# Shaping a nanobody against YerC/YecD

Our starting design was a nanobody set against a helical surface of the TrpR-related protein YerC/YecD, from Eubacteriales.

Here is the target: MLKLFEVLARIDDEEECRALFEDLCTYAEIEKMEQRIACAQMLLDGETYNSIIEKTDISSATLSRVSRCIRHGSGGYSRVLAGLREEDDKC

And here is the starting nanobody: QVQLQESGGGLVQAGGSLRLSCKASGITFSKADMTWYRQAPGKERELVALIFDDGLPITVDSVKGRFTISRDNVQNTVYLEMNNLKPEDTAVYYCNAIDLYRDAEYWGQGTQVTVSS

In silico complex, binder last:
Amino acid sequence: MLKLFEVLARIDDEEECRALFEDLCTYAEIEKMEQRIACAQMLLDGETYNSIIEKTDISSATLSRVSRCIRHGSGGYSRVLAGLREEDDKC
Amino acid sequence: QVQLQESGGGLVQAGGSLRLSCKASGITFSKADMTWYRQAPGKERELVALIFDDGLPITVDSVKGRFTISRDNVQNTVYLEMNNLKPEDTAVYYCNAIDLYRDAEYWGQGTQVTVSS
Repeated sequence: MLKLFEVLARIDDEEECRALFEDLCTYAEIEKMEQRIACAQMLLDGETYNSIIEKTDISSATLSRVSRCIRHGSGGYSRVLAGLREEDDKC
Repeated sequence: QVQLQESGGGLVQAGGSLRLSCKASGITFSKADMTWYRQAPGKERELVALIFDDGLPITVDSVKGRFTISRDNVQNTVYLEMNNLKPEDTAVYYCNAIDLYRDAEYWGQGTQVTVSS
């Protein structure tokens, strides 16, 4: 039996990934994840918390969760997003 | 069982000062991120200031230099010191808590701040 992360780790196509997430998640859940990813990218780009708050409609809950994960989390935002951003720069 | 009780609002002349307090109960205050929001008539609720559980404060640019957020983990209270108040600061101010252990968000009932010209 494949576990969630085993399945996700084998997907390398965006449209298949979208289809799976649309079946796994509600619309609201996907929207929240999109907001978290966007917030994390802005923080990794070196934007200040004040700049993020002024530019976007993010909630304090989103800012708190993402900031804490970058500062004290599993490293998912930092390692994964930094790696993807380096790939895009070289292309 | 969770309660956030704001106090310290009122009517003040432009250029004046107020200190808002929000006393929290039923949460692990030392492990909560605390936020002040405000909502002016006809507008959406907006973030004003946030203080993380470790004491790192953030204020939005529109109130930077005039408002200071702080916390007292002994009294389970977050404060918003508001100086040099302007009529555009008139709003209902809400206390918000993100409880990290429960992964839950809580809101107070709000306190009215009115700044007369």

Every structure and outcome here was computed, by predicting the complex and assessing its interface, and none was measured. Numbering is sequential along each chain, with no antibody scheme.

In the middle of the interface, the binder's Tyr37 and Asp33 hydrogen-bonded to target Ser60 and Ser64, respectively. On one side, its CDR2 residues Phe52 and Ile58 leaned on target Tyr49. On the other, its Asp33 and Asp53 formed salt bridges with target Arg68, while its Asp103 paired with target Arg65.

## 1. F52A

We begin with F52A, which came out behind the starting design in the prediction. The phenyl ring had rested against target Tyr49, Ser64, Ser67 and Arg71. With alanine, the binder could not be placed reliably, perhaps because a methyl group covers so little of that surface.

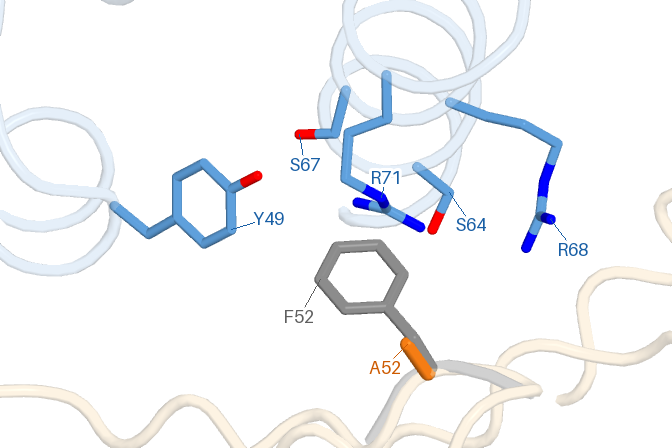
F52A is laid onto the earlier pose, with the old side chain gray, the new one orange, and target residues including Tyr49, Ser67 and Arg71 blue. Each close-up shows one of several predicted models, with close polar atoms joined by dashes; only those that persist from model to model count as bonds in the text.

## 2. D53E/I58V

The CDR2 pair D53E/I58V came out ahead and was carried forward. Binder Asp53 had paired with target Arg68, whereas the longer glutamate reached Arg71. Valine kept isoleucine's contact with target Tyr49, and binder Leu50 shifted from target Leu63 to Ser60. This trial alone could not divide the credit.

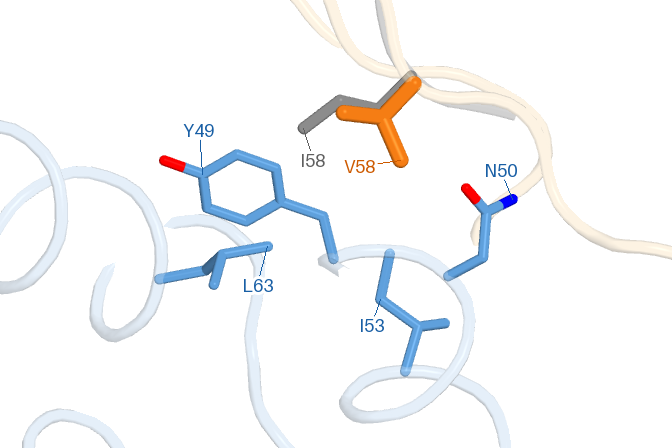
I58V is shown beside target Tyr49, Asn50, Ile53 and Leu63.

## 3. L56R

With L56R, the prediction fell far behind the best design so far. This CDR2 leucine had lain against target Tyr49, and the variant had no dependable placement. A long, charged side chain may have been a poor replacement for that hydrophobic contact.

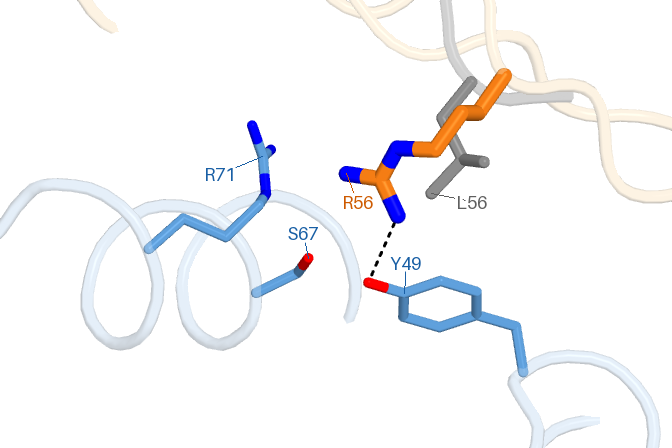
L56R appears with target Tyr49, Ser67 and Arg71.

## 4. D33Y/L56I

Together, D33Y/L56I came out far behind. In CDR1, Asp33 had hydrogen-bonded to target Ser64, while binder Leu56 had touched target Tyr49. No trustworthy arrangement emerged afterward. Tyrosine's bulk, isoleucine's different branching, or both could have been responsible.

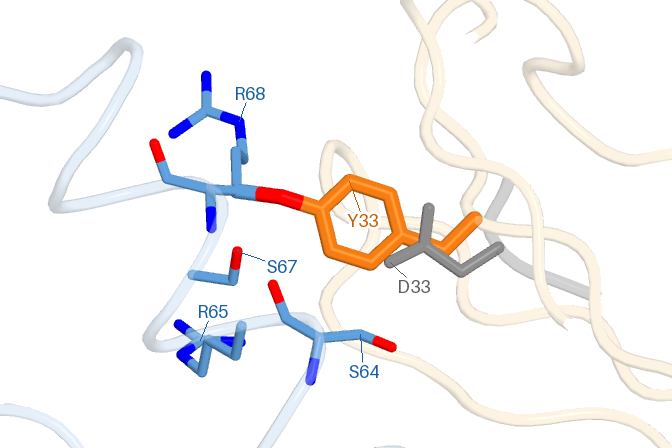
D33Y is drawn with target Ser64, Arg65, Ser67 and Arg68.

## 5. F52Q

F52Q left the design far behind in the prediction. The binder's ring had been touching target Tyr49 and Ser67, and with glutamine the pose became uncertain. A flexible, polar amide presumably could not stand in for a flat, nonpolar face.

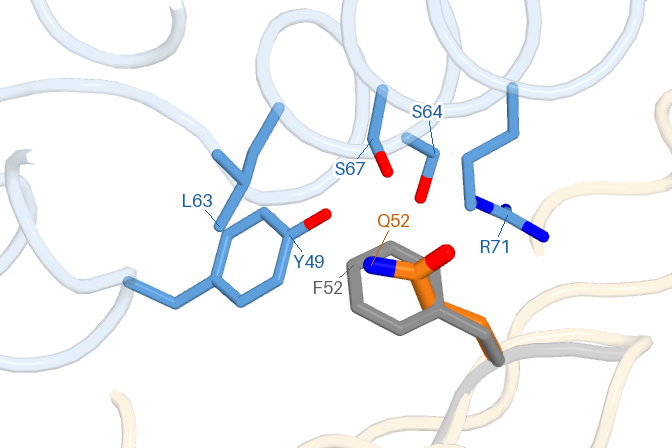
F52Q is overlaid on the earlier pose, near target Tyr49, Leu63 and Ser67.

## 6. V58I

Restoring the original isoleucine with V58I put the design behind. Either residue touched target Tyr49, but the binder's framework Asp61 lost its packing and backbone hydrogen bond with target Glu54. The extra carbon may have changed how the neighboring framework sat. Notice that this isolated part of trial 2: with Glu53 in the binder, valine itself helped.

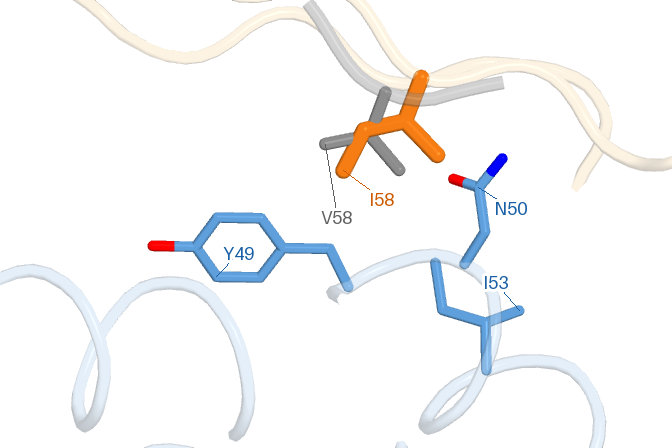
V58I is seen alongside target Tyr49, Asn50 and Ile53.

## 7. D33L

The substitution D33L finished far behind the best design so far. Aspartate had nestled against target Ser64 and hydrogen-bonded to it, and the leucine variant could not be positioned with confidence. Leucine is similarly branched but has no charge or hydrogen-bonding group, which suggests that polarity mattered here.

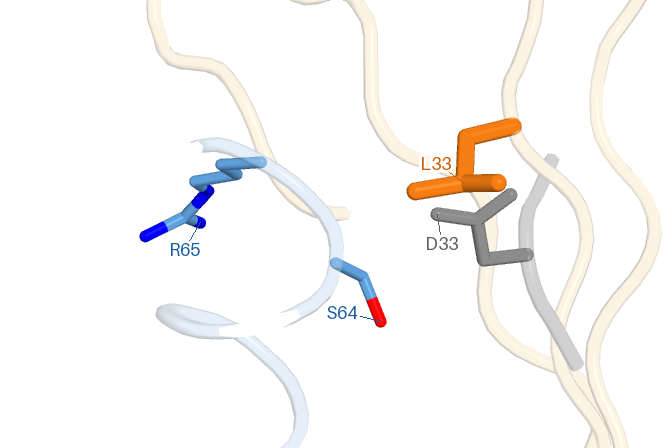
D33L is shown with target Ser64 and Arg65.

## 8. K31D

Reversing a CDR1 charge with K31D brought the design out ahead, and the substitution was kept. Lysine had made no lasting contact with the target. Aspartate gained a salt bridge and a backbone hydrogen bond with target Arg68, although binder Asn96 lost a hydrogen bond to target Ser60. A negative charge probably suited this arginine-rich patch better.

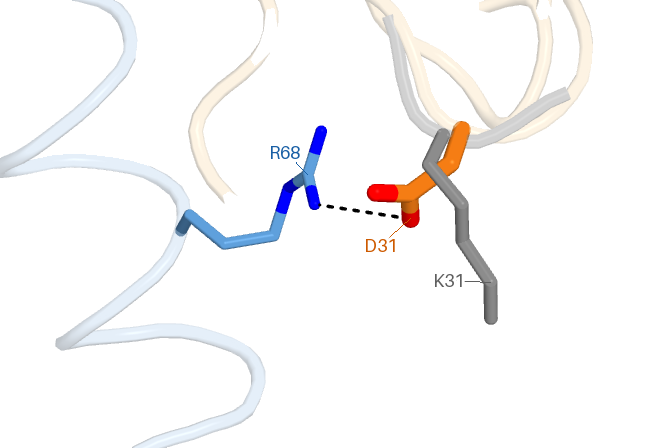
K31D appears beside target Arg68.

## 9. L50K

L50K, in CDR2, came out ahead in the prediction and joined the best design so far. Leucine had simply rested on target Ser60, whereas lysine hydrogen-bonded to both Ser60 and Ser64. Binder Phe52 gained contact with target Leu63, and binder Leu100 with target Ser64. In exchange, the binder's Thr35 lost its contact with target Ser60, and its Tyr37 lost its hydrogen bonds there. Lysine's reach and hydrogen-bond-donating tip apparently suited these serines well enough to outweigh the losses.

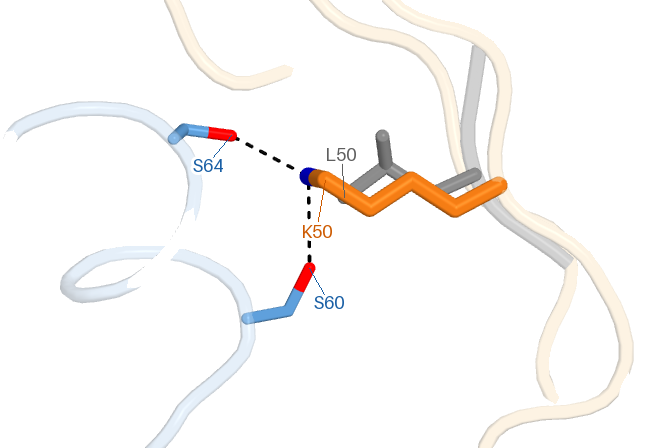
L50K is drawn with target Ser60 and Ser64.

## 10. F52G

Removing a side chain altogether, F52G landed far behind. The binder's phenylalanine had been lying against target Tyr49 and Leu63, and glycine yielded no reliable pose. Losing the ring was the likely cause, possibly compounded by a more flexible backbone.

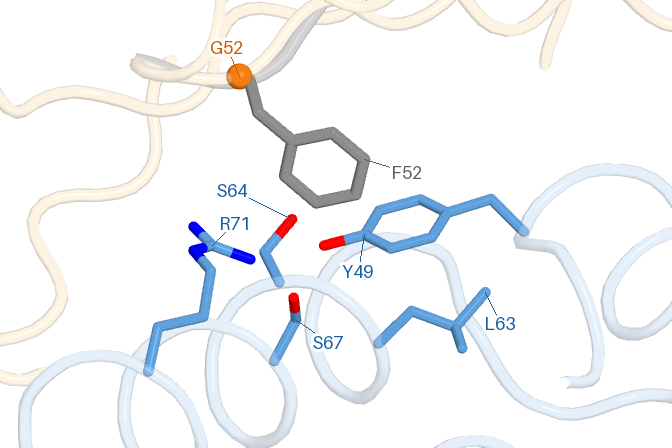
F52G is shown among target residues including Tyr49, Leu63 and Ser67.

## 11. V58L

V58L trailed the best design so far. Valine had touched target Tyr49 and Asn50, but leucine kept only Tyr49, and binder Asp61 lost its hydrogen bond to target Asn50. As with isoleucine, a larger residue seemed to disturb this edge of the interface.

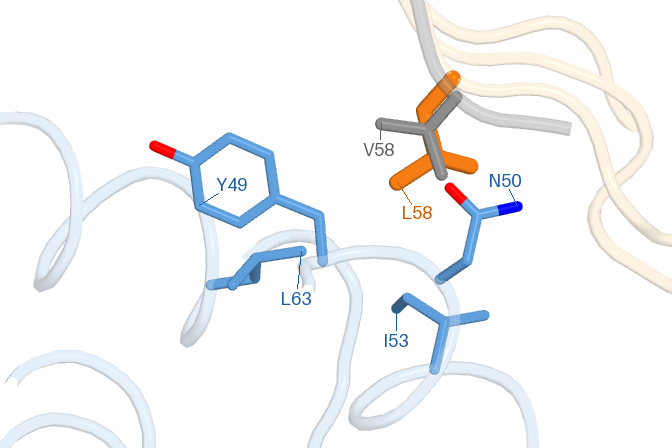
V58L appears with target Tyr49, Asn50, Ile53 and Leu63.

## 12. D103Y

Over in CDR3, D103Y came out far behind. Tyrosine lay against target Arg65 but could not reproduce aspartate's salt bridge. Target Arg68 also lost a backbone hydrogen bond with binder Asp31, a salt bridge with binder Asp33 and packing with binder Glu53. The original charge pair may therefore have helped seat the other loops.

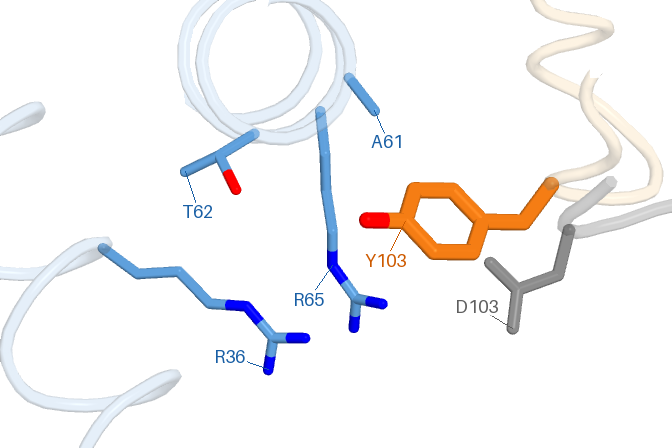
D103Y is seen with target Arg36, Ala61, Thr62 and Arg65.

## 13. E53Q/I98Q

The prediction put E53Q/I98Q far behind. Binder Glu53 had formed salt bridges with target Arg68 and Arg71, while Ile98 in CDR3 had covered target Ser60, Ala61 and Ser64. The variant's placement was too uncertain to read contacts from. Lost charge and lost hydrophobic packing were both plausible causes, and we cannot separate them.

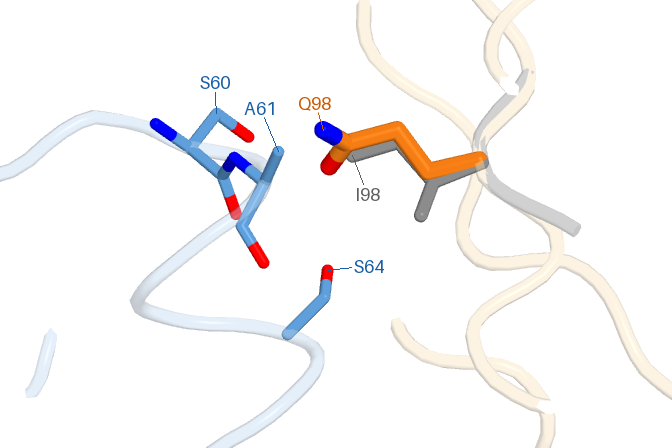
I98Q is laid onto the earlier pose beside target Ser60, Ala61 and Ser64.

## 14. D31E/I98H

D31E/I98H ended up far behind the best design so far. Binder Asp31 had engaged target Arg68, and binder Ile98 had sat over target Ser60, Ala61 and Ser64. No convincing pose remained. Glutamate preserved the charge, so replacing isoleucine with another polar residue is a tempting explanation, but that position was never changed alone.

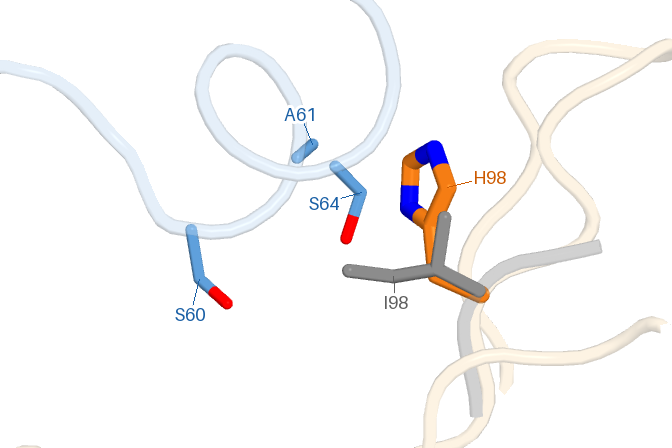
I98H is overlaid on the earlier pose with target Ser60, Ala61 and Ser64.

## 15. F52Y

Adding a hydroxyl through F52Y sent the design far behind in the prediction. Phenylalanine had contacted target Tyr49 and Leu63, while the tyrosine variant could not be confidently placed. An aromatic ring was evidently not enough, and the site may have lacked room or a partner for a polar tip.

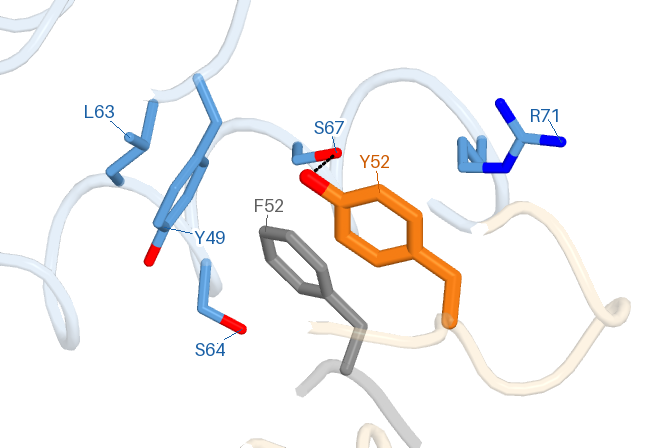
F52Y is drawn near target Tyr49, Leu63 and Ser67.

## 16. V58I

V58I, now in a binder carrying Asp31 and Lys50, came out behind. Isoleucine retained valine's contacts with target Tyr49 and Asn50 and even added Ile53. The contacts did not explain this result, though it agreed with the earlier preference for valine.

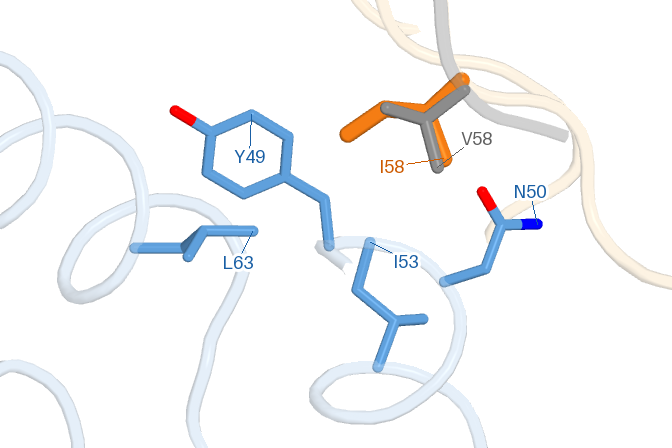
V58I is shown with target Tyr49, Asn50, Ile53 and Leu63.

## What this target wants from a binder

The best design overall carried K31D/L50K/D53E/I58V. It came out far ahead of the start in the prediction, with a moderately confident interface.

Here is its sequence: QVQLQESGGGLVQAGGSLRLSCKASGITFSDADMTWYRQAPGKERELVAKIFEDGLPVTVDSVKGRFTISRDNVQNTVYLEMNNLKPEDTAVYYCNAIDLYRDAEYWGQGTQVTVSS

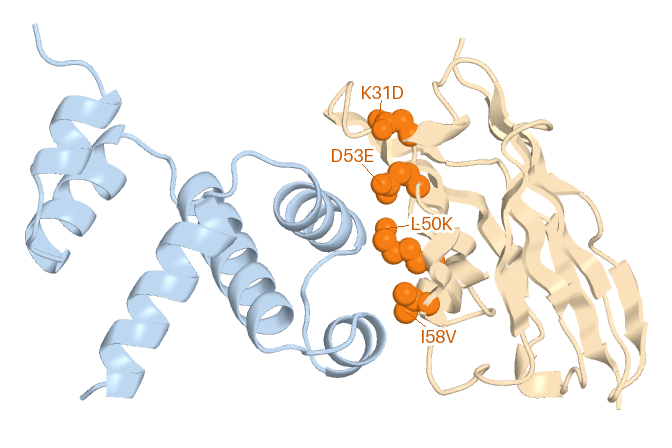
The whole final complex shows the target in pale blue and the binder in pale orange, with the side chains of K31D/L50K/D53E/I58V as orange spheres.

So what should we take away? Opposite the target's arginines, the predictions favored acidic side chains. Binder Asp31, Asp33 and Glu53 met target Arg68, binder Glu53 and Asp54 met target Arg71, and binder Asp103 met target Arg65.

At target Ser60 and Ser64, they favored hydrogen-bonding partners, supplied by binder Lys50 and Asp33. The binder's nonpolar Ile98 and Leu100 packed alongside, though their individual contributions were not isolated.

Around target Tyr49, they favored hydrophobic residues of particular shapes: the binder's Phe52, Leu56 and compact Val58. To follow these predictions, keep that packing and avoid replacing Phe52, even with tyrosine, putting arginine at position 56, enlarging Val58, or trading Asp33 or Asp103 for bulky, uncharged side chains.